The target, a PID domain-containing protein from Neognathae birds, poses a mixed chemical problem. Its site combines strand backbone available for hydrogen bonding, a loop bearing a tryptophan, and several acidic side chains, so a binder has to place polar and nonpolar groups side by side. The starting design is an 82-residue minibinder. All structures and binding effects described here are predicted by computer, and none has been measured.

Target: IPERCQNMPSSLAHLTTFVLDRKEAMITVDDGIRKLKLLDAKGKVWTQDMILQVDDKAVSLVDLESKNELENFPLSTIQHCQAVMNACNYNSILALVCKEPTQNKPDLHLFQCDEIKIMKRKILLAGGAKQRKRLFTSD

Starting binder: QLSFEEALRITQRFFRAALRRAKSGYEREVLEKMLEPDFLREMIRSGRAVLSLKSNGYLHVRFIVDGVIYRLSAPAEEVERQ

Modelled complex:
């Protein structure tokens, strides 16, 4: 099997990004999943295909169609990474909680990701041991 | 560096380009709302829509509608033709 097939980056689909805001009862990943289910039932989900890239400093999101960089999340800004299985009509959702120093509140990014364990591992391996322990304490 | 009115004009061109490429009714609905001039002006004034120029020459707009954050990018040269 060609090596490029074994090491191809996983594409994923961005589903939504919510601001985590206690005033809006948006505190946890589960809160985000519940809101996603409501939006999806109403046909109010604008999906965007992306390539997720991980290096030793950051997670980057690249728009699959235009190839434009959409986001760059330094690993130090990633507070939480969680795999959520069987969430509504999405078999596997990668949840990524990020907060930049200039933000008052974190963002919760939700992605549909068919290779979710591989993607979570890529993010984990890019970080240090302390980051890996923090990110792996949730399922 | 950009004046408010310059940022508004560039952002309007950005959303016009995006609307031409819209693939679904909901995508179109969101983009048409962003093209309402009074609404867009308030979104920019309140920080709920932010235009930036990336170091590689792409424009990026991050905006929030009904508690949902959207992100779009396009080459600045493409946007300027709108």
């Amino acid at each position: 099997i060609p090596e490029r097939c074994q090491n191809m980056p996983s594409s994923l689909a961005h589903l939504t990004t919510f601001v985590l805001d206690r005033k809006e009862a948006m505190i946890t990943v589960d809160d985000g999943i519940r809101k996603l289910k409501l939006l999806d039932a109403k046909g109010k989900v604008w999906t965007q295909d992306m390539i997720l890239q991980v290096d030793d400093k950051a997670v980057s999101l690249v728009d699959l169609e235009s190839k434009n960089e959409l986001e760059n999340f330094p690993l130090s800004t990633i507070q939480h990474c969680q795999a959520v299985m069987n969430a509504c009509n999405y078999n596997s959702i990668l949840a990524l909680v990020c907060k930049e120093p200039t933000q008052n509140k974190p963002d919760l990014h939700l992605f549909q990701c068919d290779e979710i364990k591989i993607m979570k591992r890529k993010i984990l391996l890019a970080g240090g041991a302390k980051q890996r322990k923090r990110l792996f304490t949730s399922d | 560096q950009l004046s408010f009115e310059e940022a508004l004009r560039i952002t309007q061109r950005f959303f016009r380009a995006a609307l031409r490429r819209a693939k679904s009714g909901y995508e179109r609905e969101v983009l048409e709302k962003m093209l309402e001039p009074d609404f867009l002006r308030e979104m920019i004034r309140s920080g709920r829509a932010v235009l930036s120029l990336k170091s590689n020459g792409y424009l990026h707009v991050r905006f929030i509608v009904d508690g949902v954050i959207y992100r779009l990018s396009a080459p600045a040269e493409e946007v300027e033709r709108q």

Every mutation is made in the binder and compared with the reference, the best design up to that point.

Binder Glu27, in helix 2, lies against target Trp46 and hydrogen-bonds to it. What does p.Glu27Gln do?

Result: The mutant ranks about level with the reference and is not kept. Gln27 still rests on Trp46 but lacks the hydrogen bond, which suggests that this bond contributes little.

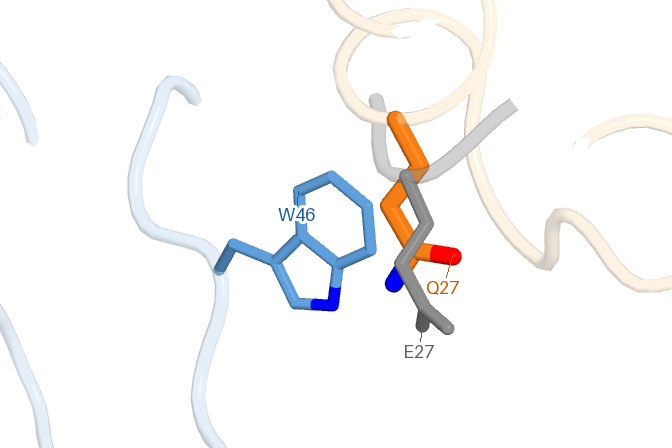
The p.Glu27Gln mutation beside Trp46, with the old side chain in gray, the new one in orange and target residues in blue, as in all close-ups. Only one of the repeated predictions is pictured each time, with dashes for its possible hydrogen bonds; the text goes by what most predictions agree on, which may be fewer bonds.

In strand 3, binder Ile69 pairs its backbone with target Thr17 and lays its side chain on Thr17 and Val19. How does p.Ile69His fare?

Result: It is predicted to impair binding. His69 keeps those contacts, but binder Arg62 loses its salt bridge to target Glu71, and binder Arg71 its hydrogen bonds to target His14 and Thr17. A flat, polar ring may fit differently enough to disturb its neighbors.

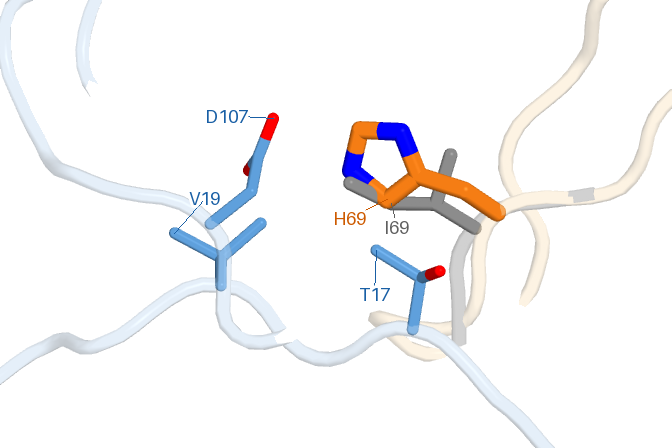
The p.Ile69His mutation with target Thr17, Val19 and Asp107.

Binder Val30, in helix 2, also touches target Trp46. What follows from p.Val30Phe?

Result: The mutant is far inferior by the score, and no reliable binding arrangement emerges. With no contacts to inspect, the cause is uncertain, but a phenyl ring is probably too large for the space valine fills.

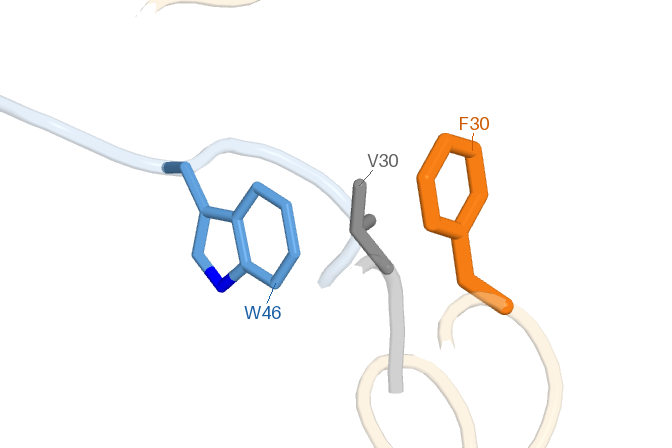
The p.Val30Phe mutation beside target Trp46.

Binder Tyr70 meets target Trp46 from strand 3. What is the effect of p.Tyr70Trp?

Result: It is expected to reduce affinity sharply. Trp70 still touches the target tryptophan, but binder Tyr26 no longer does, and binder Arg71 loses its hydrogen bond to target Thr17. The larger ring system seems to crowd a closely fitted cluster.

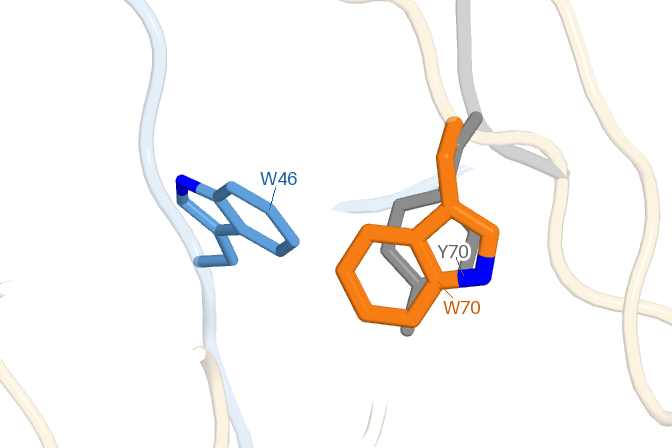
The p.Tyr70Trp mutation beside target Trp46.

Binder Ser73, in strand 3, only grazes target Asn68 and Leu70. Does p.Ser73Asp matter?

Result: Predicted binding is essentially unchanged, and the reference stays. Asp73 settles against target Leu70, and binder Lys54 gains a hydrogen bond to the backbone of target Glu69. The cost of bringing a carboxylate near acidic residues may offset these gains.

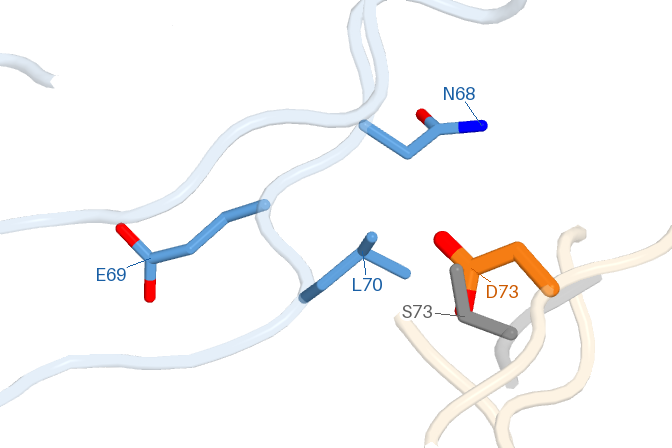
The p.Ser73Asp mutation with target Asn68, Glu69 and Leu70.

Binder Ala74, next along strand 3, has no lasting contact with the target. What happens with p.Ala74Ile?

Result: It is predicted to improve binding, and the mutant becomes the reference. Ile74 makes no lasting contact either, so the interface does not explain the gain. Branched side chains favor strands, and isoleucine may steady the binder's own fold.

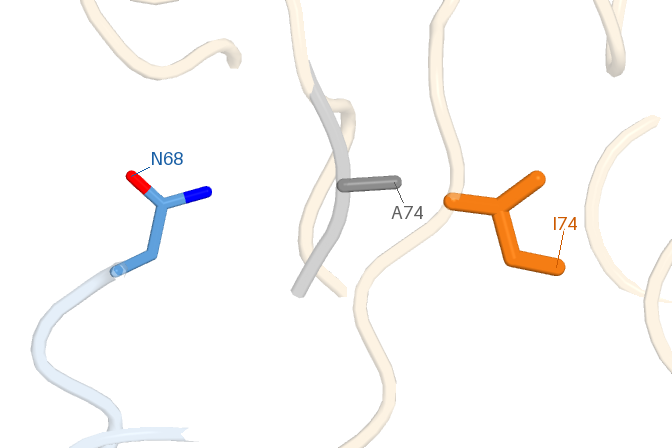
The p.Ala74Ile mutation with target Asn68.

Binder Arg71, in strand 3, hydrogen-bonds to target His14, Thr17 and His109, forms a salt bridge with Glu71, and leans on Leu70 and Glu71. Its backbone bonds to target Gln48. How does p.Arg71Gln compare?

Result: The mutant ranks worse. Gln71 still lies against target Leu70 and Glu71 and hydrogen-bonds to the latter, but the salt bridge and the other hydrogen bonds disappear. Glutamine apparently lacks the reach and charge to serve this polar patch.

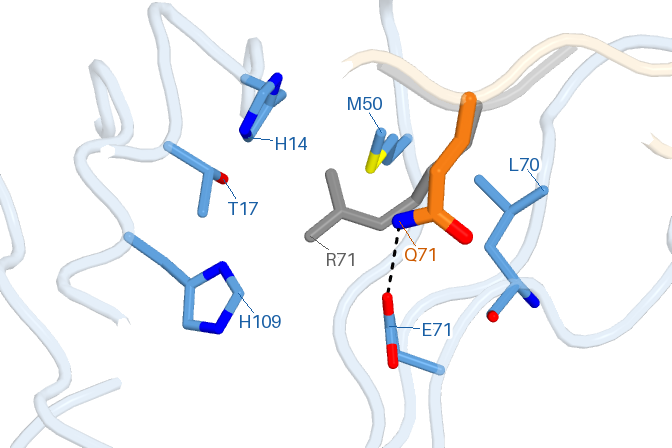
The p.Arg71Gln mutation with target His14, Thr17, Met50, Leu70, Glu71 and His109.

In the reference carrying Ile74, binder Glu27 rests on target Trp46 without a hydrogen bond. What does p.Glu27Gln do in this background?

Result: Here it is expected to enhance affinity, and it is carried forward. Gln27 makes the same contact, so the reason is not evident. With no hydrogen bond to give up, a neutral amide may suit the tryptophan better than a charge does. The earlier tie makes this a preference that depends on context.

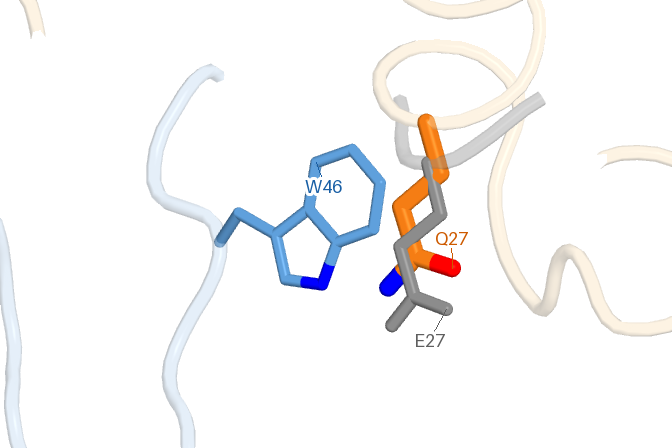
The p.Glu27Gln mutation in the Ile74 background, beside target Trp46.

Binder Tyr58, in strand 2, sits against Ser66 in a target loop. What comes of p.Tyr58Phe?

Result: It is predicted to diminish binding, although Phe58 touches both Ser66 and Asn68 of the target. The contacts do not account for the decline. Tyrosine's hydroxyl may simply be more at home beside this polar loop.

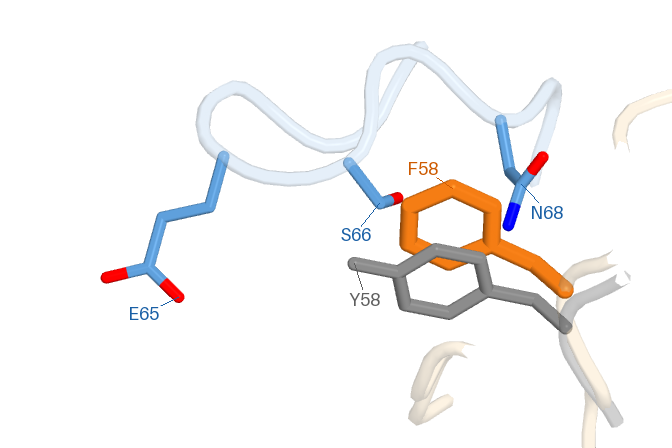
The p.Tyr58Phe mutation with target Glu65, Ser66 and Asn68.

Binder Ile69 now touches target Asp107 as well as Thr17 and Val19. How does p.Ile69Ser rank?

Result: It ranks worse than the reference. Ser69 keeps the backbone pairing and its contact with Thr17 but reaches neither Val19 nor Asp107, and binder Arg71 loses its hydrogen bond to target His109. Serine is probably too small and polar to cover this stretch of strand.

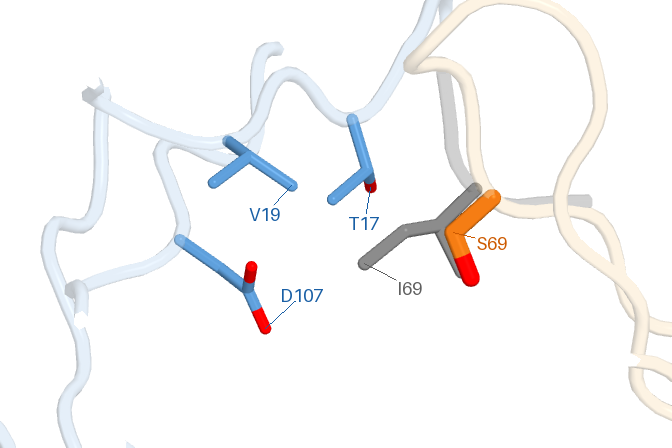
The p.Ile69Ser mutation with target Thr17, Val19 and Asp107.

Binder Tyr26, in helix 2, lies on Lys44 and Trp46 of the target's tryptophan loop. What is the outcome of p.Tyr26Phe?

Result: The mutation is predicted to boost binding and joins the reference. Phe26 keeps both contacts and adds target Val45. Without the hydroxyl, the ring can presumably nestle closer to the loop's nonpolar atoms.

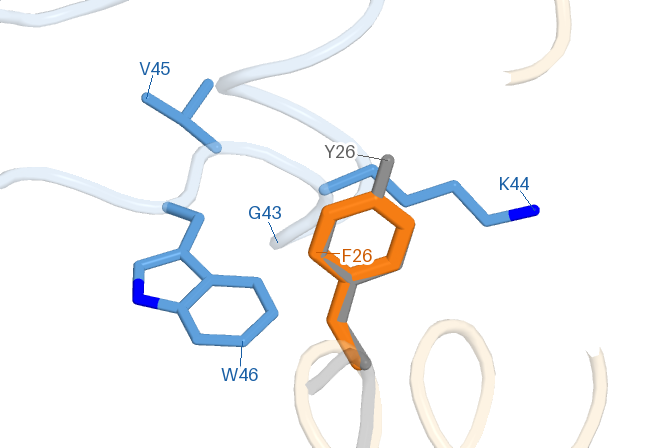
The p.Tyr26Phe mutation with target Gly43, Lys44, Val45 and Trp46.

In this reference, binder Ile69 covers target Thr17 and Val19. What does p.Ile69Asn bring?

Result: The mutant ranks far worse. Asn69 remains paired with and in contact with Thr17, but loses Val19. Asparagine is close to isoleucine in size, yet it is polar and poorly suited to strands, which may explain so steep a fall.

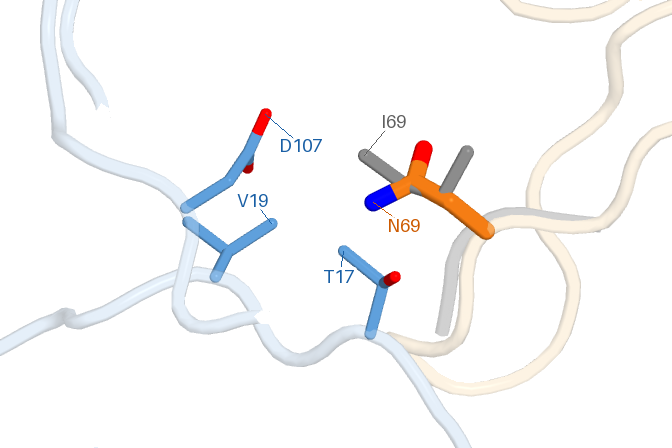
The p.Ile69Asn mutation with target Thr17, Val19 and Asp107.

Binder Arg71 still bonds to target His14, Thr17, Gln48 and His109 and pairs its charge with Glu71. What happens with p.Arg71Thr?

Result: Affinity is expected to fall. Thr71 retains the backbone bond to target Gln48, touches Leu70 and hydrogen-bonds to Glu71, while binder Ser73 gains a bond to target Ser66. As with glutamine, these do not seem to replace the salt bridge and arginine's more distant hydrogen bonds.

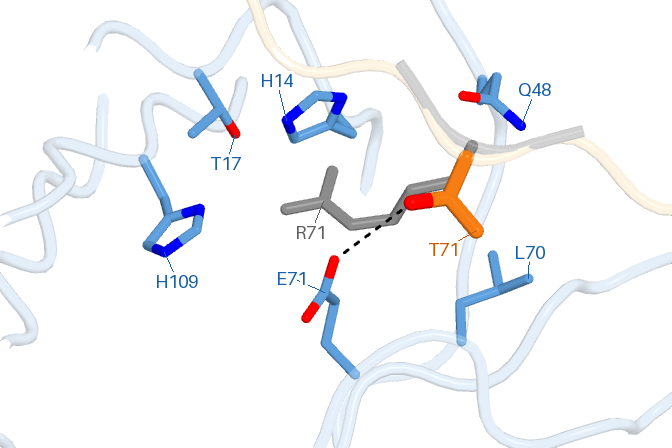
The p.Arg71Thr mutation with target His14, Thr17, Gln48, Leu70, Glu71 and His109.

What if binder Ile69, lying over target Thr17 and Val19, is trimmed to a methyl group by p.Ile69Ala?

Result: The mutant is inferior by the score. Ala69 holds on to Thr17 but not Val19, and the interface rearranges. Binder Ile64 takes up Val19, and binder Tyr58 and Ser73 engage target Asn68, while binder Arg21, Lys54 and Asn56 lose links to target Glu65, Asn68 and Ser66, respectively. Being nonpolar is apparently insufficient without isoleucine's size and shape.

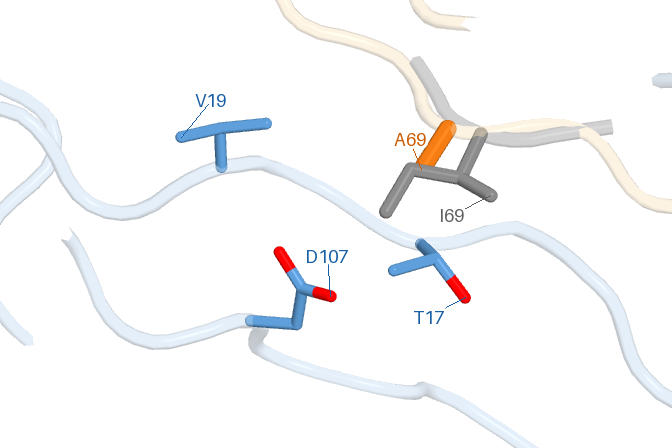
The p.Ile69Ala mutation with target Thr17, Val19 and Asp107.

Binder Phe26 spans target Lys44, Val45 and Trp46. What is predicted for p.Phe26Glu?

Result: Binding is predicted to be greatly impaired. Glu26 touches target Lys44 and forms a salt bridge with it, and binder Ile69 gains contact with target Asp107, but position 26 leaves Val45 and Trp46. A charge pair, probably exposed to water, seems a poor trade for aromatic packing.

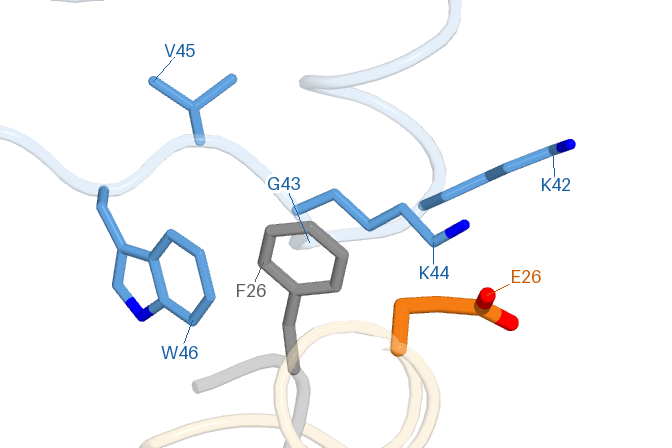
The p.Phe26Glu mutation with target Lys42, Gly43, Lys44, Val45 and Trp46.

Binder Leu72, in strand 3, presses on target Trp46. How does p.Leu72Lys fare?

Result: It ranks far below the reference. Lys72 still touches Trp46, but binder Ile69 loses target Val19, and binder Arg71 loses its bond to target Thr17. A charge in this nonpolar cluster is likely costly to bury and may unsettle the strand.

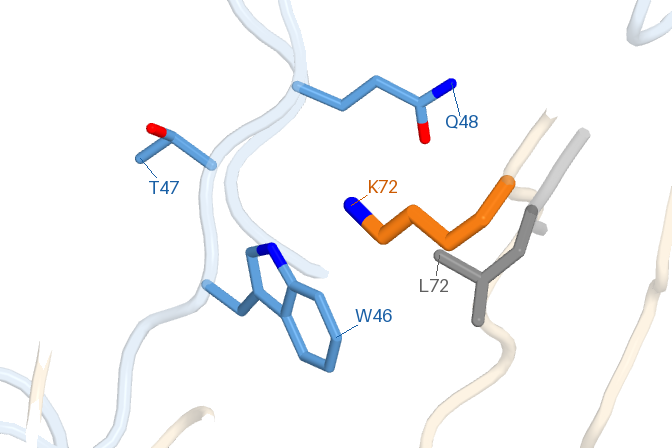
The p.Leu72Lys mutation with target Trp46, Thr47 and Gln48.

Binder Leu31 reaches target Trp46 from helix 2. What does p.Leu31Ala do?

Result: A large reduction in affinity is expected. Ala31 has no persistent contact with the target, so the shorter side chain probably leaves a gap in the pocket around the tryptophan.

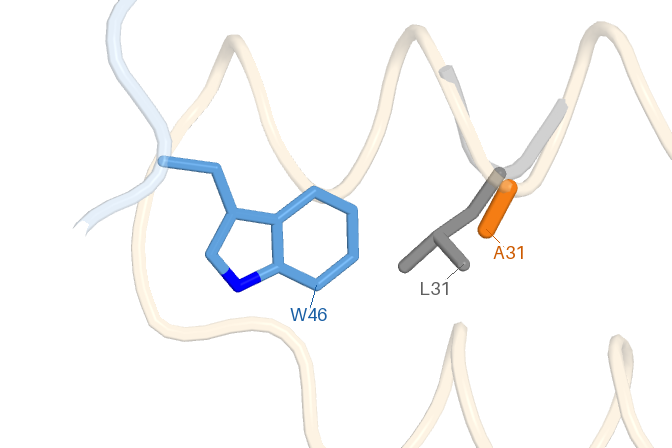
The p.Leu31Ala mutation beside target Trp46.

Binder Lys54, in strand 1, lies along target Asn68. What follows when p.Lys54Asp reverses its charge?

Result: The mutation is predicted to diminish binding. Asp54 scarcely reaches Asn68, and binder Arg21 and Asn56 lose their bonds to target Glu65 and the Ser66 backbone. New contacts from binder Tyr58, Asp66 and Ile69 to target Asn68, Lys35 and Asp107, respectively, do not compensate. This loop, which carries Glu65 and Glu69, may repel the aspartate.

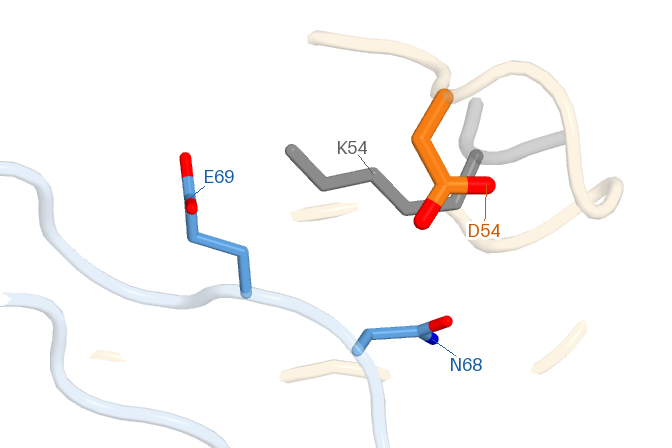
The p.Lys54Asp mutation with target Asn68 and Glu69.

Binder Gln27 rests on target Trp46. What is the effect of p.Gln27Tyr?

Result: The mutant is far inferior by the score. Tyr27 touches Trp46, but binder Phe26 loses both Val45 and Trp46 of the target. The added ring appears to displace its neighbor from the loop.

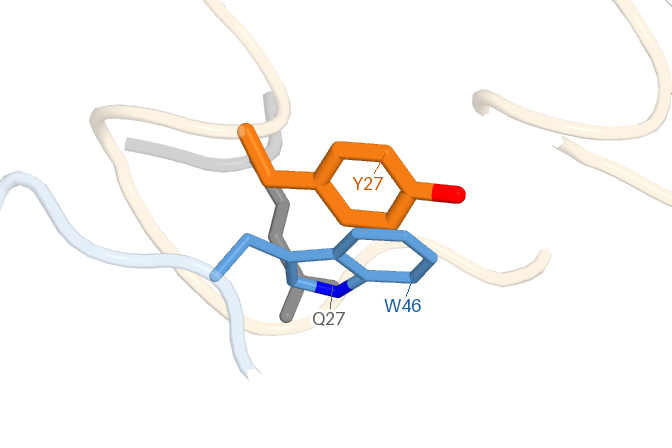
The p.Gln27Tyr mutation beside target Trp46.

The best design overall carries p.Tyr26Phe, p.Glu27Gln and p.Ala74Ile. It ranks far better than the starting binder, and its interface is predicted with confidence.

Final binder: QLSFEEALRITQRFFRAALRRAKSGFQREVLEKMLEPDFLREMIRSGRAVLSLKSNGYLHVRFIVDGVIYRLSIPAEEVERQ

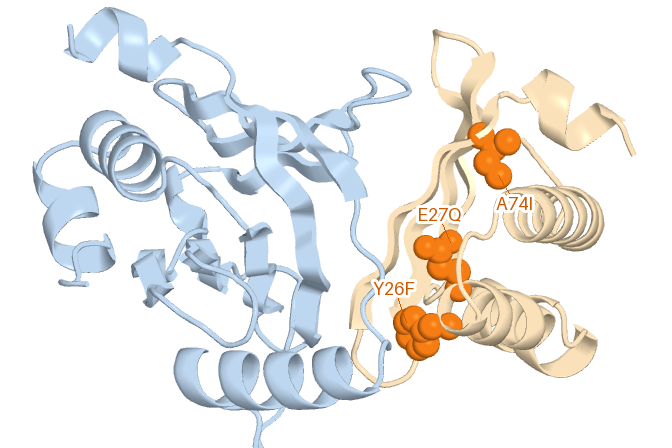
The final complex, with the target in pale blue, the binder in pale orange and the side chains that differ from the start as orange spheres.

The predictions favor, above all, a snug and largely nonpolar pocket for target Trp46, built from binder Phe26, Gln27, Val30, Leu31, Tyr70 and Leu72. Position 26 does best with a plain aromatic ring, 31 and 72 with leucine, and 27 with glutamine, though its edge over glutamate depends on the background. They disfavor larger rings at 27, 30 or 70, a truncated side chain at 31, and glutamate at 26 or lysine at 72.

Along the target strand bearing Thr17 and Val19, the models favor backbone pairing through binder Gly67 and Ile69, with Val68 against target Phe18. Position 69 calls for a branched hydrophobic side chain, as every smaller or more polar substitute ranks worse. Binder position 71 calls for arginine, long and positive enough to join target His14, Thr17, His109 and Glu71, with binder Arg62 also pairing with that glutamate.

At the target loop from Glu65 to Glu69, the predictions favor keeping binder Arg21, Lys54, Asn56 and Tyr58, and avoiding an acid at 54 or the loss of the hydroxyl at 58. Just off the interface, they prefer isoleucine to alanine at binder position 74, possibly because it supports the strand that carries so many of these contacts.